# Mutating a minibinder against thioredoxin

The binder covers a patch of thioredoxin where several loops meet the edges of two helices. The surface offers exposed backbone, small nonpolar side chains and two arginines.

Target sequence: MGSIAECTEASFEQDVLQSQQVVLLDFWGPTCGPCKALEPVLEQVAAAHPERLKVRKVNVSEQTNLAVRFAVRSLPTLLFLKGGKVVEQMVGRASLAAIEKTLARLL

Starting binder, 69 residues: QFFVFPNSEDTAIVYPKERVRDFVRRRGGRVSRRVMEDFVRENRAELEEHPGFDAERIVRGLLRAARAQ

Backbone model:
């Protein structure tokens, strides 16, 4: 079982802006129960799309500037990016089915 | 810097620590349930914009987060 890699302000350009893959960013925070519940779902999603999807998580308590940049006000927030541009957003604990349905349109 | 605190079973709120700390300071500097209830009441319009808004959960979450500081 793999864990989702962190995205920081330092890695953001490489992780997101320069990515050739669709990027799924999971904005999360300490003490966010639904964020924790989402993590195994995202691990499953990442495992299902190893070549075409890059999944990263952003700790909003540590990465304040990224949370501000994307106007994240609720957690969890999933952002789907192509070429560094947000093309889809989901707020709140998302189901596997909803995430995969969105990915079917983007991948 | 942000507090992160529960709002519903499916969401949590990201909220600026400074705004909460300033409010507490203007009320004598003590973190208490009553002060957090006042905060939520005075900022209700903004807070209601969050999906699944639950005033009682927000009060409890703010209180817990502010006391952990």
């Amino acid at each position: 079982m793999g864990s989702i890699a962190e995205c920081t302000e330092a890695s953001f350009e490489q992780d997101v802006l320069q990515s050739q893959q669709v990027v799924l960013l999971d904005f999360w925070g300490p003490t966010c129960g639904p964020c924790k519940a989402l993590e195994p779902v995202l691990e499953q999603v990442a495992a299902a799309h190893p070549e075409r999807l890059k999944v990263r998580k952003v700790n909003v308590s540590e990465q304040t500037n990224l949370a501000v940049r994307f106007a994240v006000r609720s957690l969890p927030t999933l952002l789907f990016l192509k070429g560094g541009k947000v093309v889809e957003q989901m707020v709140g604990r998302a189901s596997l089915a909803a995430i995969e349905k969105t990915l079917a349109r983007l991948l | 810097q942000f507090f992160v605190f529960p709002n519903s079973e499916d969401t949590a709120i990201v909220y600026p620590k400074e705004r909460v700390r300033d409010f507490v300071r203007r009320r004598g500097g003590r973190v208490s349930r009553r002060v957090m209830e006042d905060f939520v009441r005075e900022n209700r319009a903004e807070l209601e914009e969050h999906p699944g808004f639950d005033a009682e959960r927000i009060v409890r979450g703010l209180l817990r987060a502010a006391r952990a500081q």

All structures and binding outcomes here are predictions, with no affinity measurements behind them.

At the start, A12 and V14 in the binder's second strand make backbone hydrogen bonds with target L75 and R73. In the first strand, F2 rests on target T64 and V68, and V4 reaches target T31 and L75. Binder D10 engages target R93, while binder E49 and H50 meet target R73. Each variant is compared with its parent, the best design so far.

## 1. D10E

D10E leaves predicted binding about the same, and the parent stays. In this binder loop, glutamate keeps aspartate's backbone hydrogen bond and salt bridge with target R93, though it no longer packs against that residue. Either acid seems able to serve the arginine.

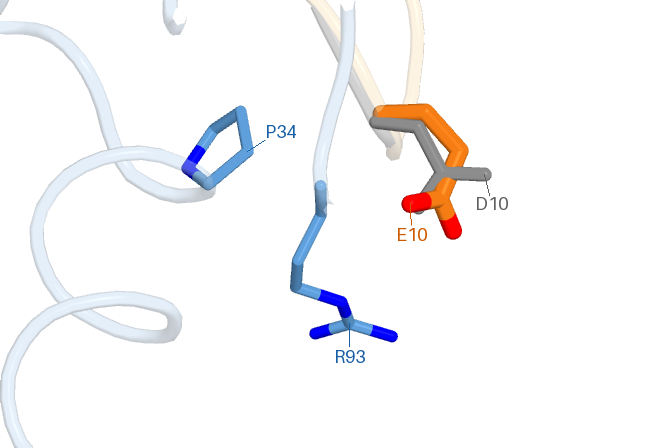
D10E near target P34 and R93, with the old side chain in gray, the new one in orange and target residues in blue. Only one of the repeated predictions is pictured each time, with dashes for its possible hydrogen bonds; only those that persist from model to model count as bonds in the text.

## 2. D10G

D10G is disfavored by the calculation and dropped. The binder can no longer be placed reliably. Glycine removes the carboxylate that paired with target R93 and makes the loop more flexible; either could explain why it fares worse than glutamate.

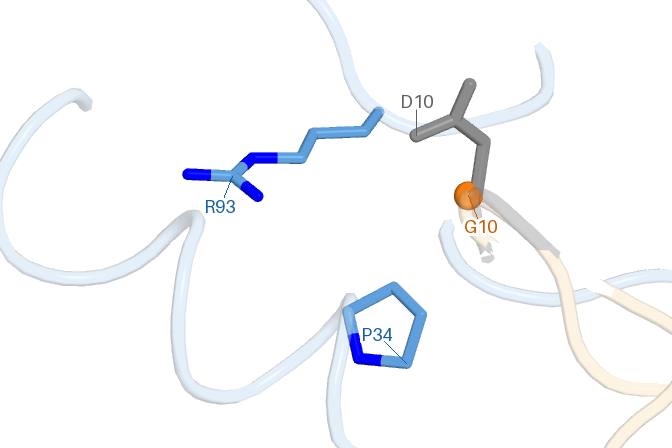
D10G beside target P34 and R93.

## 3. E9L/H50Q

E9L/H50Q is predicted to diminish binding and is set aside. In the parent's loops, E9 only grazes target P34, whereas H50 lies against target R73 and hydrogen-bonds to its backbone and to target S74. Position 50 has more to lose, but the variant's placement is uncertain and the mutations cannot be separated.

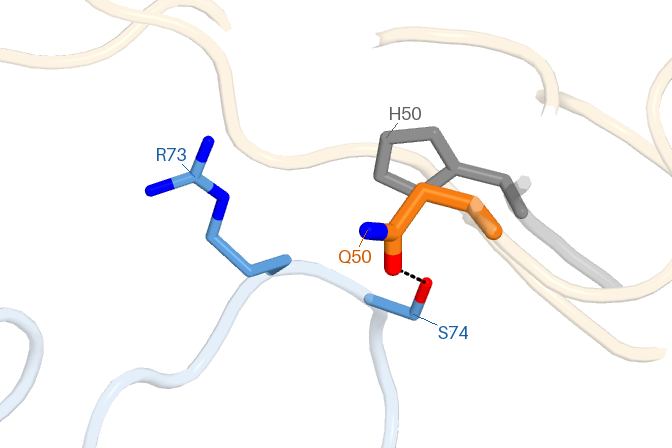
H50Q with target R73 and S74.

## 4. V14L/E49V

With V14L/E49V the modelled interface is about as good as before, so the parent stands. Leucine keeps valine's strand pairing and packing and adds target V72. Valine at helix position 49 gives up the salt bridge to target R73, and binder H50 loses its hydrogen bond to that residue. Gains and losses may cancel.

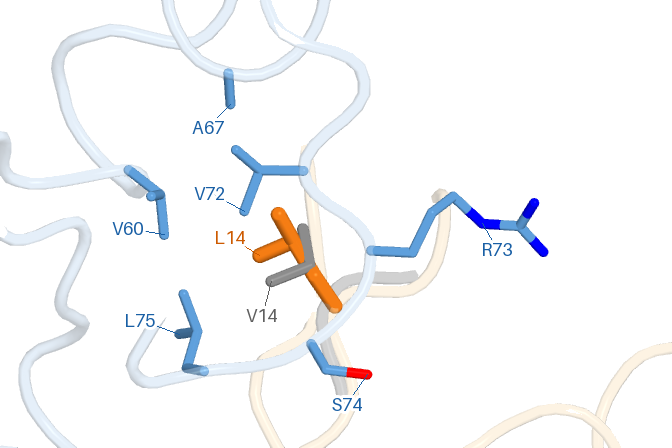
V14L among target V60, V72, R73 and L75.

## 5. E9P/H50R

E9P/H50R is favored by the calculation and becomes the parent. P9, like the glutamate, only brushes target P34. R50 keeps histidine's packing on target R73 and the hydrogen bond to its backbone, but loses the bond to target S74 and brings two positive charges together. These contacts do not explain the gain; proline may stiffen its loop, though neither mutation is tested alone here.

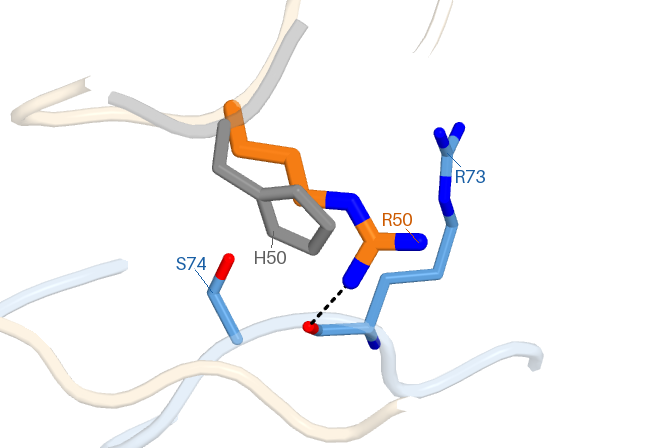
H50R next to target R73 and S74.

## 6. A12W

A12W is predicted to boost binding and is carried forward. Alanine packs only against target C32, while tryptophan spreads over target T31, C32 and P34 and retains the backbone pairing with target L75. The broad ring probably buries more of this surface, outweighing the lost hydrogen bond between binder V4 and target T31.

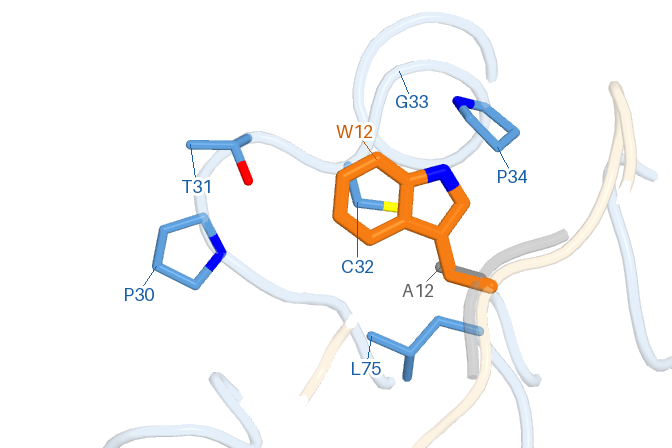
A12W with target T31, C32, P34 and L75.

## 7. I13T/E49K/R50N

I13T/E49K/R50N is much less likely to bind, by the model, and is discarded. Position 13 stays marginal to target R73, and K49 loses the glancing contact that E49 has in this parent. N50 trades arginine's hold on target R73 for a hydrogen bond to target S74. Binder Y15 and P16 now pack against R73, and the positive binder R19 comes close. Less favorable charge around that arginine may contribute, but no single mutation can be blamed.

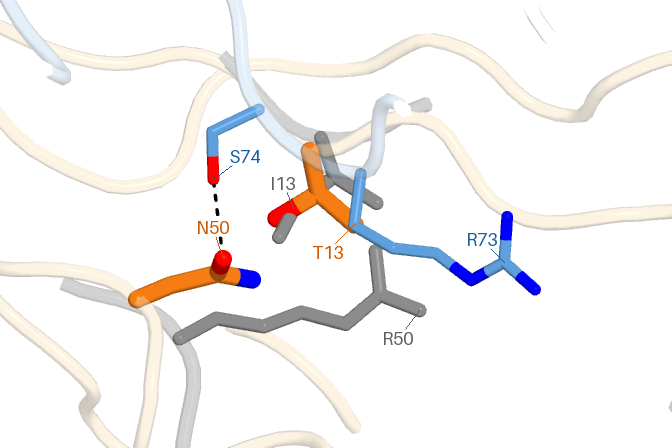
R50N and I13T near target R73 and S74.

## 8. F2I/D10P

The calculation strongly disfavors F2I/D10P, and the parent is kept. No dependable bound arrangement emerges. Isoleucine replaces the ring lying on target T64 and A67, while proline has neither the charge for the salt bridge to target R93 nor a backbone NH to donate. Either change could be responsible.

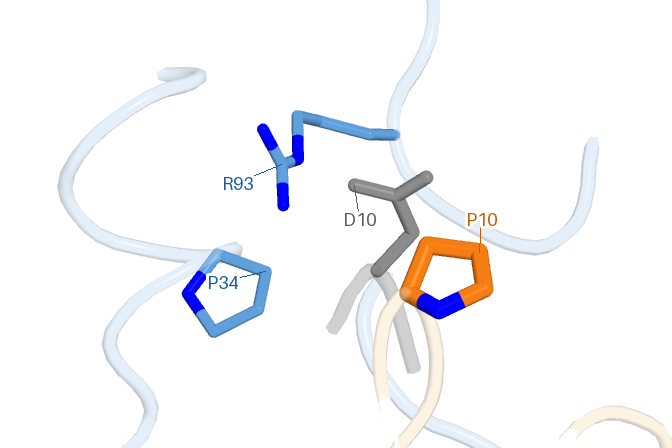
D10P beside target P34 and R93.

## 9. F2Q

F2Q is predicted to diminish binding sharply and is rejected. With a polar amide replacing the ring that covers target T64 and A67, the model cannot settle on a complex. This single mutation suggests that nonpolar packing against the target helix is an important anchor.

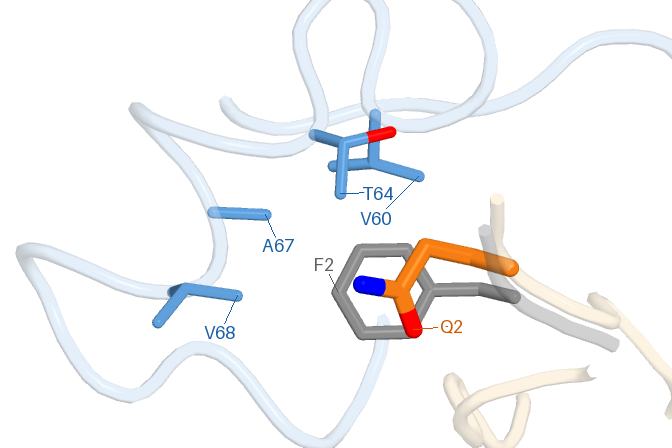
F2Q with target V60, T64, A67 and V68.

## 10. I13Y

With I13Y the modelled interface deteriorates badly, so isoleucine stays. I13 hardly reaches target R73, yet tyrosine leaves the binder without a reliable position. Target contacts do not account for this. Sitting between binder W12 and V14, isoleucine may support the strand that presents them.

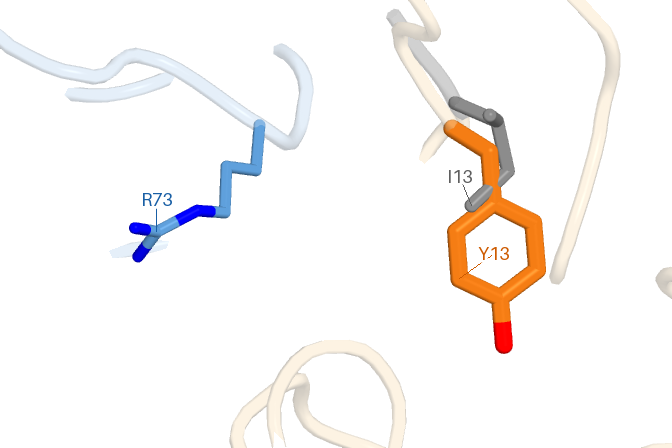
I13Y near target R73.

## 11. Q1S/D10S/E49D

Q1S/D10S/E49D is heavily disfavored by the calculation and is not kept. Positions 1 and 49 make only faint contacts before and after. S10 merely skims target R93 and its surroundings, without aspartate's salt bridge, packing or backbone hydrogen bond. That loss is the likeliest cause and agrees with D10G, although it is not isolated here.

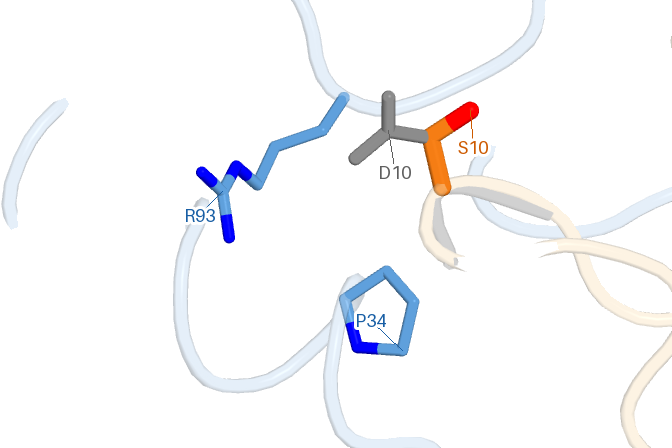
D10S alongside target P34 and R93.

## 12. S8D

S8D makes the design more likely to bind, by the model, and joins the parent. Neither residue at this first-strand position holds a lasting contact with the target, though binder F2 gains packing on target V68. The benefit may be indirect, through the binder's local shape or overall charge.

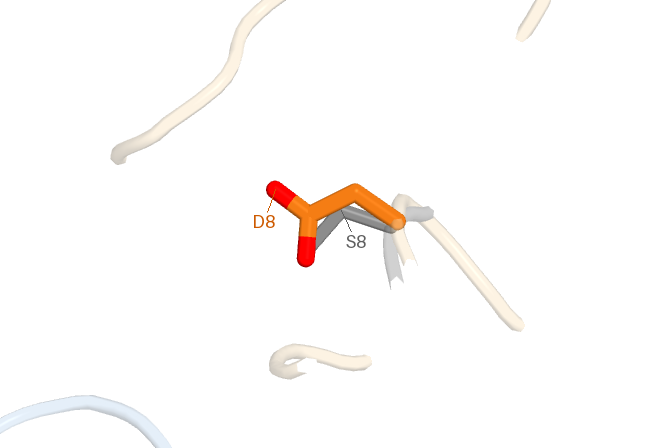
S8D, with no target residue close enough to be drawn.

## 13. I13Y

I13Y, now on the parent carrying D8, is again predicted to diminish binding greatly. Isoleucine has only slight contact with target R73 and S74, and the tyrosine variant cannot be placed with confidence. The repeat suggests that a bulky ring fits poorly at this point in the binder's strand.

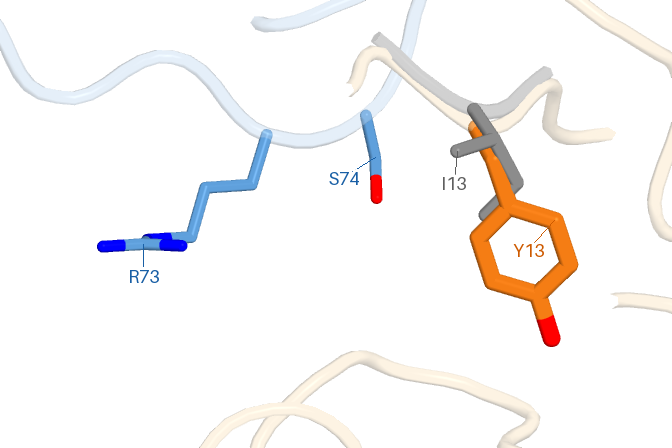
I13Y near target R73 and S74.

## 14. I13R

The modelled interface deteriorates severely with I13R, which is dropped. Arginine stays as peripheral as isoleucine, but other contacts shift. Target R73 loses its salt bridge with binder E49 and its hydrogen bond with binder R50, pairing instead with binder E46 and lying near binder R19. R50 turns to the backbone of target A71, and binder V14 loses its packing on target S74. Isoleucine thus seems to help organize the interface indirectly.

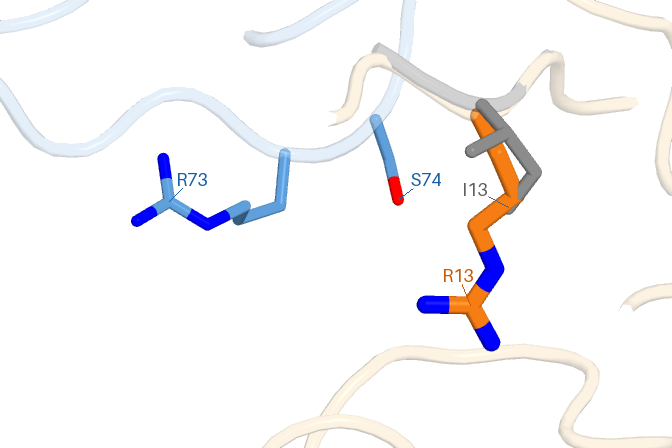
I13R with target R73 and S74.

## 15. F39L/E49M/I58T

The modelled interface improves with F39L/E49M/I58T, and all three mutations are carried forward. M49 packs against target R73 in place of glutamate's salt bridge, which binder E46 now supplies. This plausibly suits both the arginine's hydrocarbon stem and its charged tip. Helix positions 39 and 58 have no persistent target contact before or after, but may contribute through the fold.

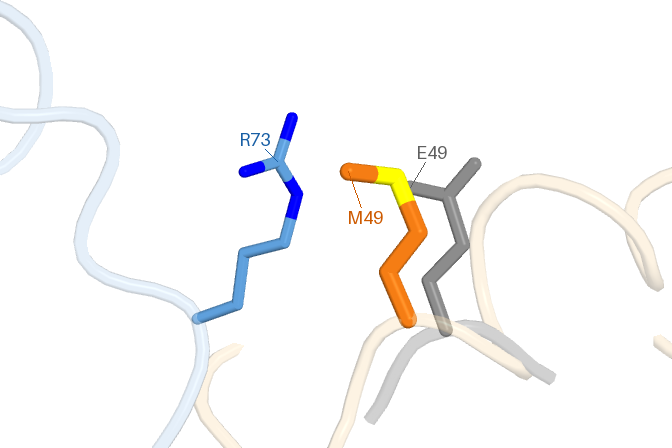
E49M beside target R73.

## 16. D10N/E46A

D10N/E46A is less likely to bind, by the model, and both acids are retained. N10 preserves the packing and backbone hydrogen bond with target R93 but cannot form the salt bridge. A46 forfeits the bridge to target R73. Binder R50 no longer crowds that arginine's charge, but this apparently does not repay the lost ion pairs.

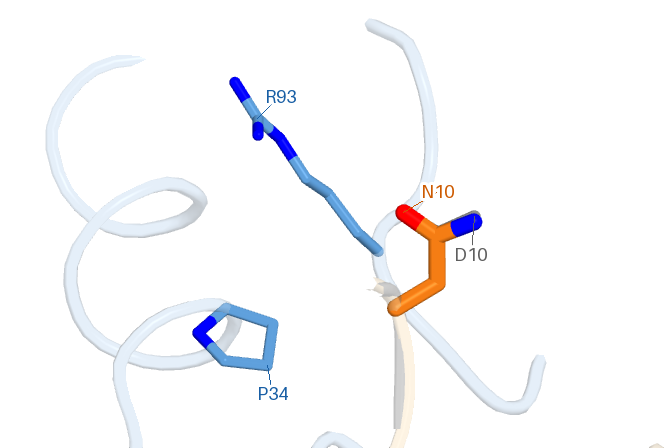
D10N near target P34 and R93.

## 17. F2D/V4A/T11D

F2D/V4A/T11D is strongly disfavored by the calculation and abandoned. The model finds no trustworthy complex. Binder V4 and T11 touch the target only lightly in the parent, whereas D2 puts a charge where phenylalanine covers target T64 and A67. This echoes F2Q, though the other mutations may also unsettle the strands.

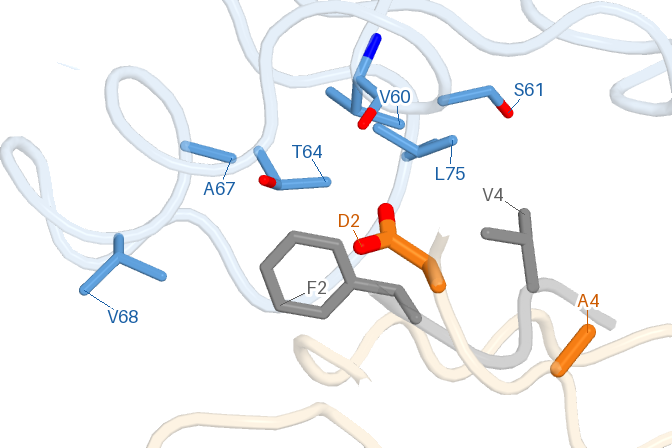
F2D and V4A with target V60, T64, A67, V68 and L75.

## 18. R50Q

R50Q is predicted to diminish binding, so arginine remains. Glutamine still lies against target R73, but hydrogen-bonds to target S74 instead of the R73 backbone. Binder M49 loses its packing on R73 as binder P16 and the positive R19 move close. Arginine's backbone bond and the arrangement around it seem worth the nearby like charge.

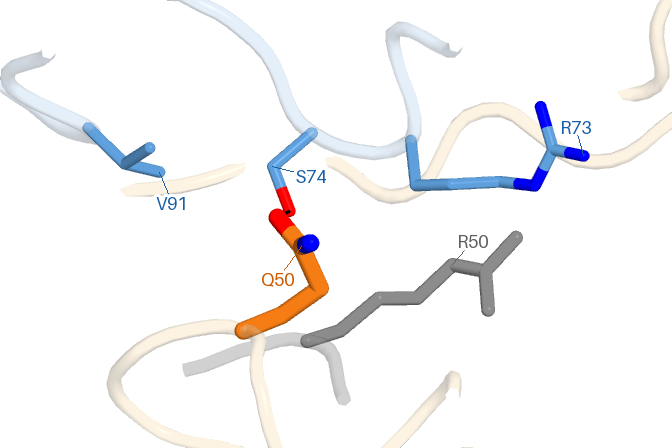
R50Q among target R73, S74 and V91.

## 19. W12A

The reversion W12A is disfavored by the calculation, and tryptophan is kept. Alanine maintains the backbone pairing with target L75 and the contact with target C32, but uncovers target T31 and P34. Renewed packing of binder V4 on target L75 does not compensate, supporting the idea that the ring's wider coverage matters.

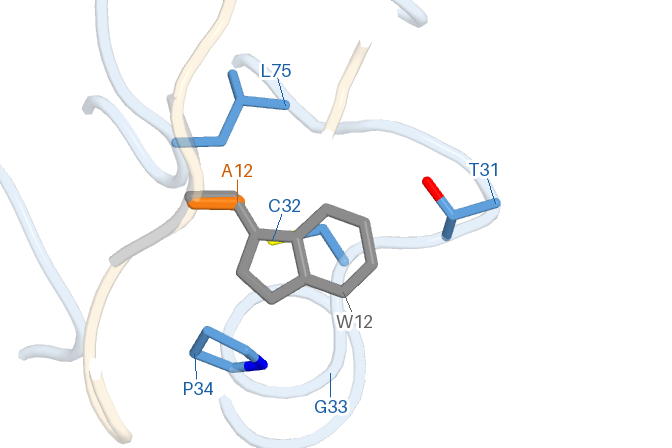
W12A with target T31, C32, P34 and L75.

## What this target wants from a binder

The best design is variant 15, which carries S8D/E9P/A12W/F39L/E49M/H50R/I58T. It has a confidently modelled interface and is far more likely to bind than the start, by the model.

Final sequence: QFFVFPNDPDTWIVYPKERVRDFVRRRGGRVSRRVMEDLVRENRAELEMRPGFDAERTVRGLLRAARAQ

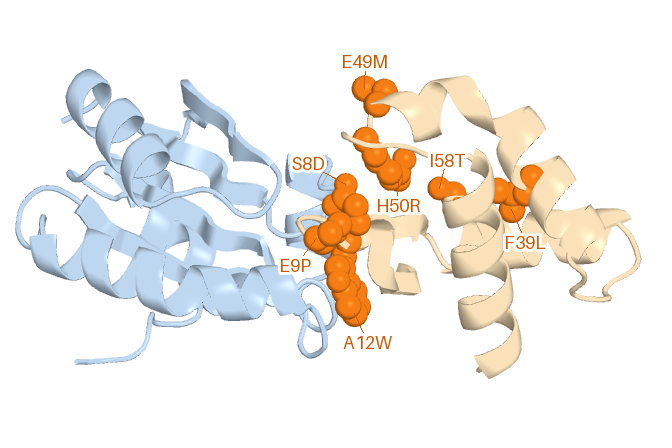
The final complex, with the target in pale blue, the binder in pale orange and side chains that differ from the start as orange spheres.

The predictions favor a binder strand paired with the backbone of target R73 and L75, supported by nonpolar side chains. A large aromatic at binder position 12 covers target T31, C32 and P34. Valine at 14, or perhaps leucine, lies along the target's R73 to L75 loop, and phenylalanine at 2 rests on target T64 and A67. Binder P51 adds packing on target V91, though it is never varied.

They also favor an acid for each target arginine: aspartate or glutamate at binder position 10 for R93, and a helix glutamate, finally E46, for R73. Binder M49 and R50 pack around the latter, with R50 bonding to its backbone.

The calculations argue against polar residues at binder position 2, losing the acid at 10, shrinking 12 to alanine and placing glutamine at 50. They also favor keeping I13, where tyrosine and arginine are very costly even though the position scarcely meets the target.